# Minibinder mutations against a GDSL-like lipase/acylhydrolase

The target is a GDSL-like lipase/acylhydrolase family protein from Microbacteriaceae.

Target sequence: MPDRNPLQLRRLLTHPWRYTRLIEFFFRRKDTAGDIYPNDDSTGAVPGPDPDRVVFLGEPGELTLGVRTHDLSLPAFYARKHSQRTGRGTIWSIAPIRTALLRDASKTIGGNQSFIDRADIVVLLAGITDTLTVTTAATWDKHLRATLDALTKKTPPDVRILVGEIPPLDNAGTLSKPARMAAGLHGKTLNSRTRTVVAEYPHVNVVTFPPELTHSVWRPESEERRYTNTYKIWGKHLAENTSIHG

Starting binder sequence: DDDDDDDDDDFFEELIDLFQELIKNLEKLLKEMAPHLSPEEIEEFEELIEDVEAAMSRFLNAMVFGRV

Structure prediction before any mutation:
Amino acid sequence: MPDRNPLQLRRLLTHPWRYTRLIEFFFRRKDTAGDIYPNDDSTGAVPGPDPDRVVFLGEPGELTLGVRTHDLSLPAFYARKHSQRTGRGTIWSIAPIRTALLRDASKTIGGNQSFIDRADIVVLLAGITDTLTVTTAATWDKHLRATLDALTKKTPPDVRILVGEIPPLDNAGTLSKPARMAAGLHGKTLNSRTRTVVAEYPHVNVVTFPPELTHSVWRPESEERRYTNTYKIWGKHLAENTSIHG
Amino acid sequence: DDDDDDDDDDFFEELIDLFQELIKNLEKLLKEMAPHLSPEEIEEFEELIEDVEAAMSRFLNAMVFGRV
């Protein structure tokens, strides 16, 4: 049975500059591994008349993780399906919450968001990081209200806002069974609170997580396709749940 | 359950706790130092805290979204 050295653990906890080196290592490794997140232009368009302007606000991991280009990301698949349904063009852009925490969504909206002030549709996808760091339902409620209030203030009066559910973390097989069960239950708690909050906003709708992805969302299909098919299915689902009559 | 997998979970949870402890300590330090800092220095410190938070979120996402 391997014996852990408690002096090394105490040294780690009592020497906070080691955290900075550890974080710098992970940050640099992720930045140099260009196959985790795309680094090309994070805007695009589906050609067509009278285009809708769609802004994806959210956690980068829900929007773009695991594809080589933004054309294979969730916003791009949404936009193509939306144009197919409407017969019009769709211009899409991404407003990533850099910390991935919902508490920082209002800052992202307010900072330099030329796309937000002209948006016809805003899609908010966040909550994986909040779930894994155990953001309380009360804190989530507070930050979701702040986000929706900021969007209401900064978008045109006829905007449609979609809030996507947090994906089911109880199926995240890279986590141990106790960890993924706890994360799954907490994600469901936050999703339930989202429905309570959104009920107070007539122009905001919750979109369920696609049932066909419940088990596959946490796993790439293959080394070649990675998460492309996941984003195709997820983007189609979000588009199909977007009202097009108004 | 496999007891060998428990050691990997302990490290994963410990690393999350270390990130959150670091973030909390940096926020406390900024609060204590802010009366002695210029607005530019405060902004640089806030950006450091955000960089640490962004690194934590990238790590968490990379761990739950599996790789082939």
């Amino acid at each position: 049975m391997p014996d852990r050295n408690p002096l090394q653990l105490r040294r780690l906890l009592t020497h906070p500059w080691r955290y900075t080196r550890l974080i710098e290592f992970f940050f640099r490794r992720k930045d140099t591994a260009g196959d985790i997140y795309p680094n090309d232009d994070s805007t695009g368009a589906v050609p067509g008349p009278d285009p809708d302007r769609v802004v994806f606000l959210g956690e980068p991991g829900e929007l773009t993780l695991g594809v080589r280009t933004h054309d294979l990301s969730l916003p791009a698949f949404y936009a193509r399906k939306h144009s197919q349904r409407t017969g019009r063009g769709t211009i899409w852009s991404i407003a990533p919450i850099r910390t991935a925490l919902l508490r920082d969504a209002s800052k992202t909206i307010g900072g330099n968001q030329s796309f937000i002030d002209r948006a016809d549709i805003v899609v908010l996808l966040a909550g994986i990081t909040d779930t894994l760091t155990v953001t309380t339902a009360a804190t989530w409620d507070k930050h979701l209200r702040a986000t929706l209030d900021a969007l209401t203030k900064k978008t045109p009066p006829d905007v449609r806002i979609l809030v996507g559910e947090i994906p089911p973390l109880d199926n995240a097989g890279t986590l141990s069974k106790p960890a993924r069960m706890a994360a799954g239950l907490h994600g469901k708690t936050l999703n339930s609170r989202t429905r309570t909050v959104v009920a107070e906003y007539p122009h905001v709708n919750v979109v369920t997580f696609p049932p066909e992805l419940t088990h596959s969302v946490w796993r790439p299909e293959s080394e070649e396709r990675r998460y492309t098919n996941t984003y195709k299915i997820w983007g189609k689902h979000l588009a199909e749940n977007t009202s097009i009559h108004g | 359950d496999d007891d060998d997998d428990d050691d990997d979970d302990d490290f994963f949870e410990e690393l999350i706790d270390l990130f959150q402890e670091l973030i909390k300590n940096l926020e406390k330090l900024l609060k204590e130092m802010a009366p002695h800092l210029s607005p530019e220095e405060i902004e640089e410190f806030e950006e450091l805290i955000e960089d640490v938070e962004a690194a934590m979120s990238r790590f968490l996402n990379a761990m739950v979204f599996g790789r082939v």

All structures and effects on binding described here are computed, not measured.

## Trial 1: leucine in place of Arg67

Leucine in place of Arg67, in the binder's C-terminal loop, is predicted to stabilize the complex. The arginine rests against target Ile36, whereas the leucine packs against target Leu65, Pro220 and Tyr227. This largely nonpolar patch probably suits a hydrocarbon side chain better than a charged one. The gain comes even though binder Gly66 loses its backbone hydrogen bonds to target Trp218 and Tyr227. Elsewhere, binder Glu13 takes over from Asp9 in hydrogen bonding to target Ser176. The variant becomes the working design.

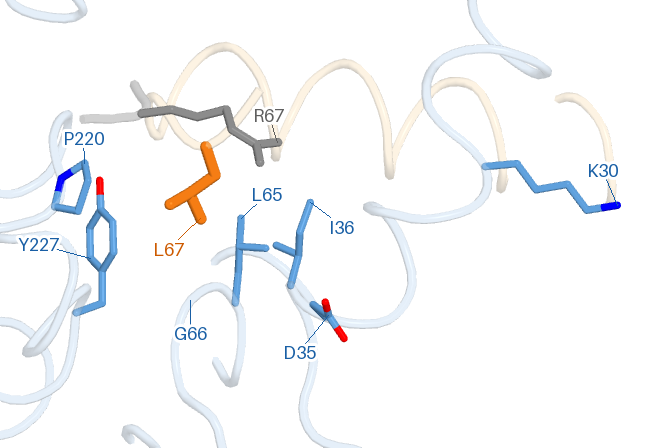
Leucine (orange) in place of binder Arg67 (gray), with target residues in blue, including Ile36, Leu65, Pro220 and Tyr227. The close-ups each come from a single predicted structure, whose polar contacts are dashed; the text follows the consensus of the predictions, so the two can differ.

## Trial 2: tyrosine in place of Phe65

With tyrosine in place of Phe65, at the end of the binder's second helix, predicted affinity holds steady. The phenylalanine sits among target Gly61, Leu65, Ile128, Val217, Trp218 and Tyr227. Tyrosine keeps most of this packing and adds a hydrogen bond to the Gly61 backbone, but the Val217 contact goes, as does that of binder Leu67 with target Pro220. The gain and losses may cancel. Phe65 stays.

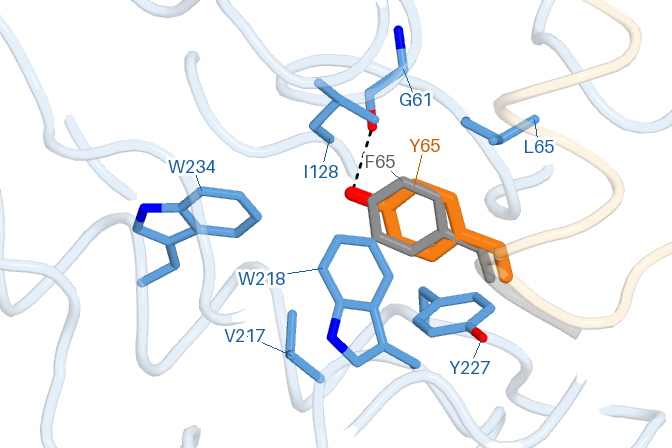
Tyrosine in place of binder Phe65, with target Gly61, Leu65, Ile128, Val217, Trp218 and Tyr227.

## Trial 3: glutamate in place of Asp9

Glutamate in place of Asp9, in the binder's first helix, leaves predicted affinity about where it was. The aspartate lies against target Ser176, while the longer glutamate finds no lasting partner. That contact appears to be worth little. The mutation is not kept.

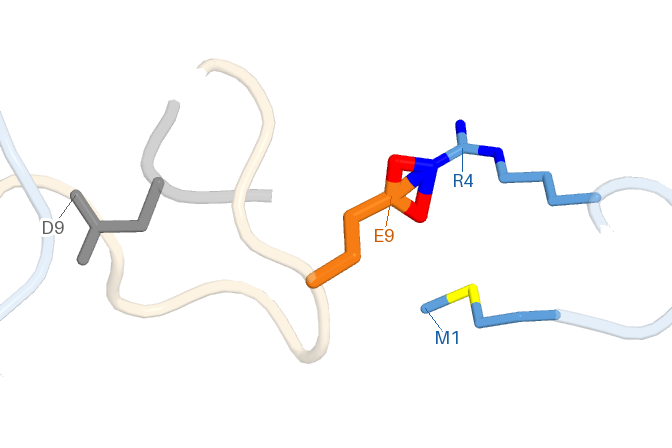
Glutamate in place of binder Asp9, with the old binder laid onto the new pose and target Met1 and Arg4 shown.

## Trial 4: histidine in place of Asn61, lysine in place of Leu67

Predicted affinity falls when the binder has histidine in place of Asn61 and lysine in place of Leu67. In the second helix, the histidine retains the asparagine's hydrogen bonds to target Glu59 and Thr129 and adds one to Tyr37. The lysine only grazes target Pro220, giving up the leucine's packing on target Leu65 and Tyr227. Loss of that nonpolar packing is a plausible cause and agrees with trial 1, though neither mutation is tested alone. Both are dropped.

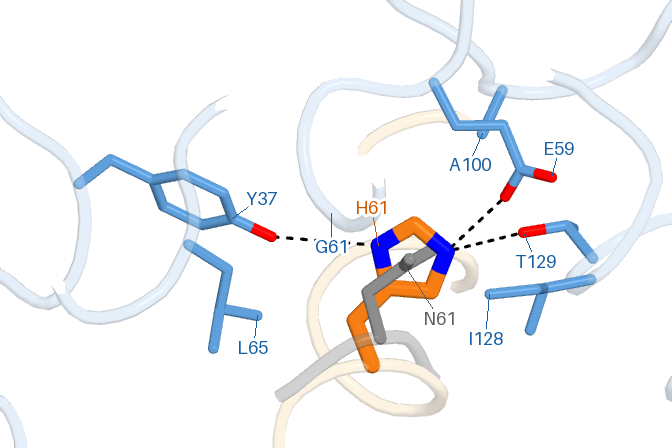
Histidine in place of binder Asn61, with target residues including Tyr37, Glu59, Gly61 and Thr129.

## Trial 5: aspartate in place of Glu14, alanine in place of Leu18

Aspartate in place of Glu14 and alanine in place of Leu18, both in the binder's first helix, make no appreciable difference to predicted affinity. The shorter acid preserves the salt bridge to target Arg21. The alanine touches target Leu22, where the leucine lay against target Arg18. A large side chain therefore seems unnecessary at binder position 18. The working design is unchanged.

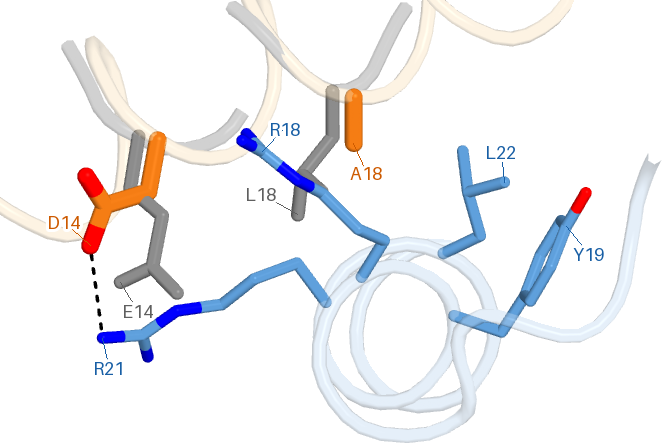
Alanine in place of binder Leu18 and aspartate in place of Glu14, with target Arg18, Tyr19, Arg21 and Leu22.

## Trial 6: aspartate in place of Ser57

Aspartate in place of Ser57, in the binder's second helix, is predicted to destabilize the complex severely. The serine hydrogen bonds to the backbone of target Thr99 and fits against Thr129. The variant cannot be placed reliably on the target, so its contacts are unknown. A carboxylate is larger than a hydroxyl, is costly to bury and normally cannot donate a hydrogen bond, any of which could matter in a close fit. Ser57 is retained.

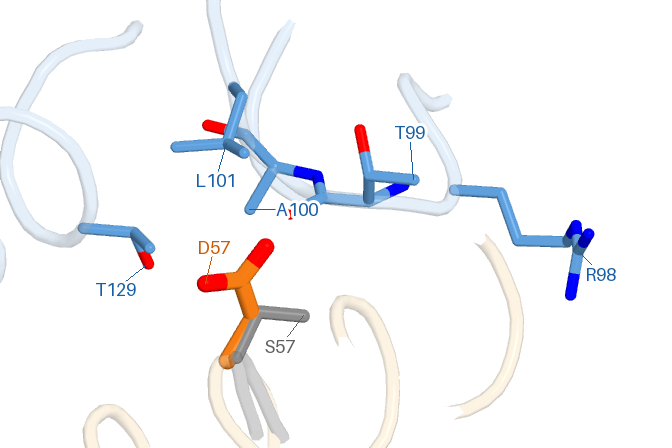
Aspartate in place of binder Ser57, laid onto the earlier design's pose, with target Arg98, Thr99, Ala100, Leu101 and Thr129.

## Trial 7: serine in place of Asp9

Serine in place of binder Asp9 has essentially no effect on predicted affinity. The aspartate's packing against target Ser176 gives way to a hydrogen bond with that residue's backbone. If the site is exposed, such a bond may do little more than replace one to water. The serine is not carried forward.

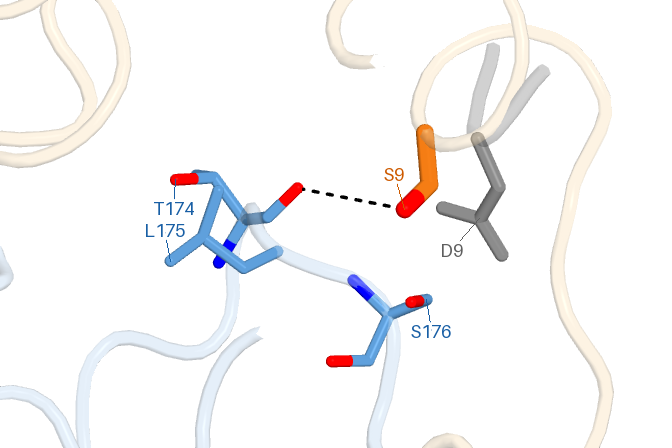
Serine in place of binder Asp9, beside target Thr174, Leu175 and Ser176.

## Trial 8: glycine in place of Leu18, valine in place of Phe65

Predicted affinity falls sharply with glycine in place of binder Leu18 and valine in place of Phe65. No dependable model of the complex emerges. Valine is probably too short to fill the phenylalanine's pocket around target Ile128, Trp218 and Tyr227. Glycine removes the side chain that touched target Arg18 and may also loosen the first helix. The tolerance of alanine at position 18 casts suspicion on the valine, but the effects cannot be separated. Neither mutation is kept.

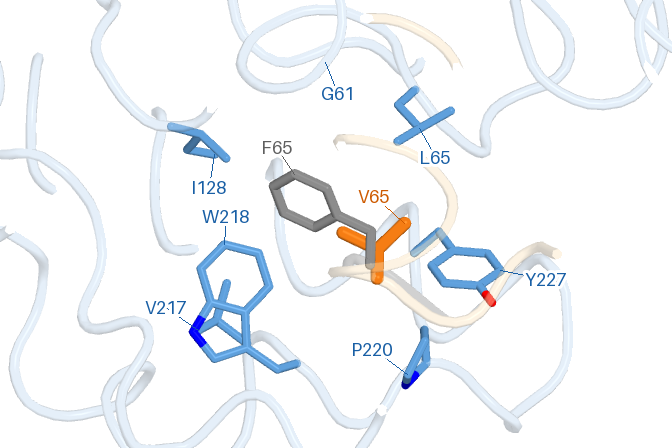
Valine in place of binder Phe65, with target residues including Leu65, Ile128, Trp218 and Tyr227.

## Trial 9: aspartate in place of Glu14, tyrosine in place of Lys28

Aspartate in place of Glu14, paired with tyrosine in place of Lys28 in the binder's first helix, is predicted to leave the complex about as stable as before. This time the aspartate does not hold the salt bridge to target Arg21. The tyrosine reaches target Arg4, whereas the lysine has no consistent partner. Either both contacts are minor or they offset each other. The working design stands.

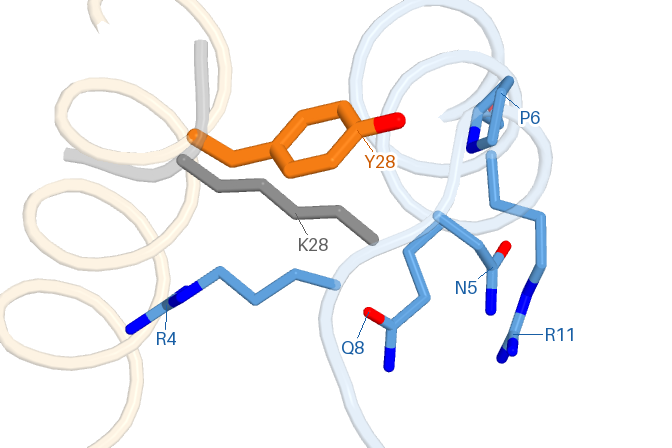
Tyrosine in place of binder Lys28, with target Arg4, Asn5, Pro6, Gln8 and Arg11.

## Trial 10: asparagine in place of Glu53

Predicted affinity stays level with asparagine in place of Glu53, in the binder's second helix. Both residues pack against target Thr99. The glutamate forms a salt bridge with target Arg103 but also lies near the negative charge of target Asp104. The neutral amide removes attraction and repulsion together, which may explain the even result. Glu53 remains.

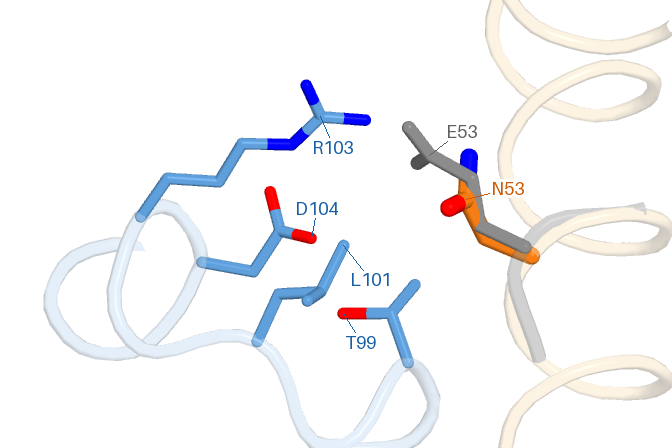
Asparagine in place of binder Glu53, with target Thr99, Leu101, Arg103 and Asp104.

## Trial 11: valine in place of Ala62

Valine in place of Ala62, in the binder's second helix, is predicted to destabilize the complex. The alanine only brushes target Ile36 and Leu65, and the valine packs more fully on Ile36. Binder Asn61 gains a hydrogen bond to the target Gly61 backbone, while binder Glu13 loses its bond to target Ser176. These contacts do not clearly explain the decline. Valine's branching suits helices less well than alanine does, and its bulk may shift the binder. The alanine stays.

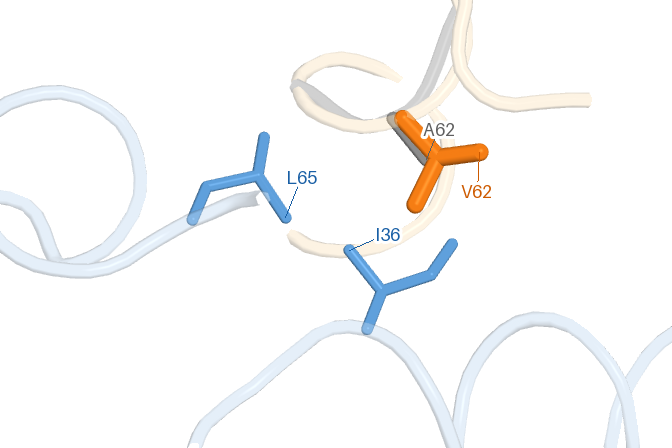
Valine in place of binder Ala62, next to target Ile36 and Leu65.

## Trial 12: glutamate in place of Asn25, arginine in place of Met56

Predicted affinity rises when the binder carries glutamate in place of Asn25 and arginine in place of Met56. In the first helix, the glutamate makes less contact with target Leu12 than the asparagine does. In the second, the arginine packs on target Thr133 just as the methionine does. Binder Glu27 loses a salt bridge to target Arg103, and binder Ser57 loses its contacts with target Thr99 and Thr129. The contacts do not account for the improvement, and neither mutation can be credited alone. Both enter the working design.

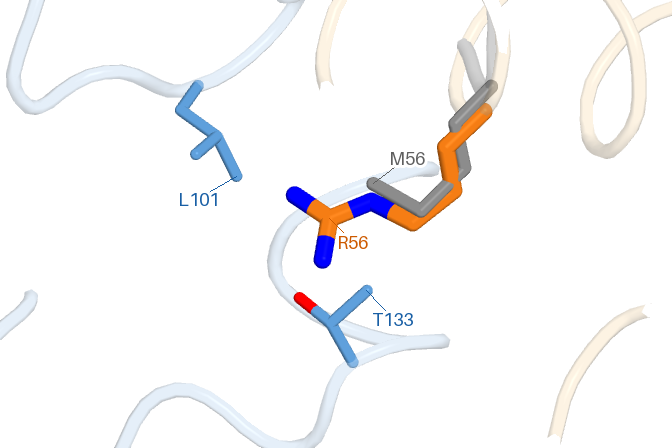
Arginine in place of binder Met56, with target Leu101 and Thr133.

## Trial 13: alanine in place of Asp9, leucine in place of Val68

Alanine in place of binder Asp9, together with leucine in place of the C-terminal Val68, is predicted to stabilize the complex. The aspartate by now hardly meets target Thr174 and Ser176, whereas the alanine settles against Leu175 and Ser176. The valine has no stable contact, but the longer leucine reaches target Phe25 and Arg29. Added packing at either end of the binder could be responsible, as the mutations are not tested separately. This variant becomes the working design.

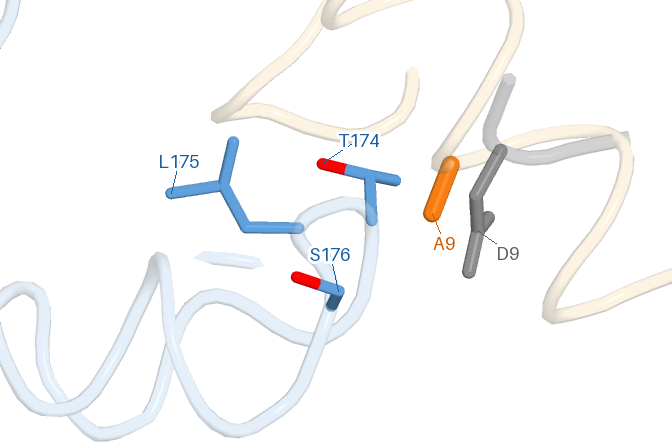
Alanine in place of binder Asp9, beside target Thr174, Leu175 and Ser176.

## Trial 14: phenylalanine in place of Glu53, glutamate in place of Phe65

With phenylalanine in place of binder Glu53 and glutamate in place of Phe65, predicted affinity falls steeply. The variant's position on the target is too uncertain to read contacts from. The first mutation removes the salt bridge partner of target Arg103 and brings a bulky ring to a polar site. The second puts a charge where a ring filled a largely hydrophobic pocket. Since trial 10 tolerates loss of the salt bridge, Glu65 is the likelier cause, although Phe53 may contribute. Both are discarded.

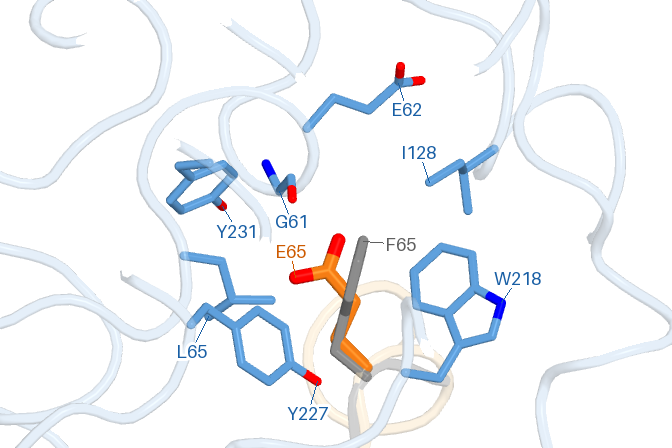
Glutamate in place of binder Phe65, with target residues including Glu62, Leu65, Ile128, Trp218 and Tyr227.

## Trial 15: tyrosine in place of Phe65

Tyrosine in place of binder Phe65, now in the updated working design, is predicted neither to stabilize nor to destabilize the complex appreciably. It again hydrogen bonds to the target Gly61 backbone and keeps the packing on target Leu65, Trp218 and Tyr227, but loses Ile128 and Val217. As in trial 2, the pocket seems to accept the hydroxyl without rewarding it. Phe65 is kept.

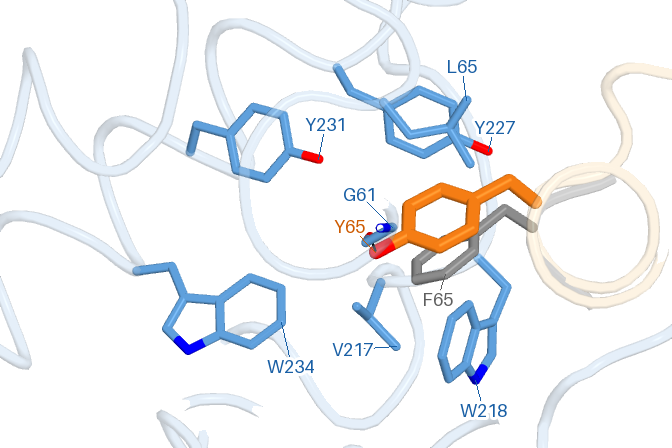
Tyrosine in place of binder Phe65, with target residues including Gly61, Leu65, Val217, Trp218 and Tyr227.

## The final design

The best design is the one from trial 13, which differs from the start by Ala9, Glu25, Arg56, Leu67 and Leu68. Its predicted affinity is far higher than the starting design's, and its interface is modelled with confidence.

Final binder sequence: DDDDDDDDADFFEELIDLFQELIKELEKLLKEMAPHLSPEEIEEFEELIEDVEAARSRFLNAMVFGLL

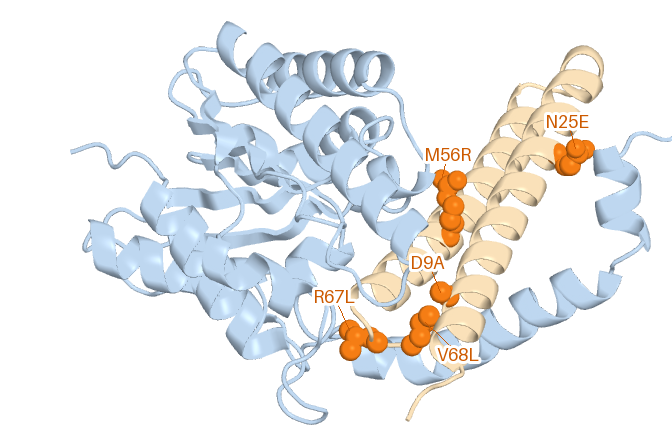
The whole final complex, with the target in pale blue, the binder in pale orange and the side chains that differ from the start as orange spheres.

## What this target wants from a binder

The predictions favor nonpolar packing from the end of the binder's second helix and its tail. Position 65 appears to need an aromatic ring, either phenylalanine or tyrosine, in the pocket around target Leu65, Trp218 and Tyr227. Leucine at 67 covers the adjoining patch by target Pro220 and is the only mutation predicted to help on its own. Binder Leu60 and Val64 extend the packing to target Leu132, and Leu68 reaches target Phe25. Along the first helix, binder Leu15, Phe19 and Leu22 lie against target Leu22 and Tyr19, though none of these binder residues is varied.

Further back along the second helix, the predictions favor small side chains: serine at 57, which in the final model hydrogen bonds to the target Arg98 backbone, and alanine at 62. Binder Asn61 hydrogen bonds to target Glu59. Binder Glu50, Asp51 and Glu53 pair with target Lys107, Arg98 and Arg103, respectively, although the charge at 53 seems dispensable. Positions 9 and 14 tolerate the substitutions tried.

The predictions argue against aspartate at 57 and valine at 62. On the less direct evidence of paired mutations, they also argue against a small or acidic residue at 65 and lysine at 67. An extra hydrogen bond does not by itself raise predicted affinity in any of these trials.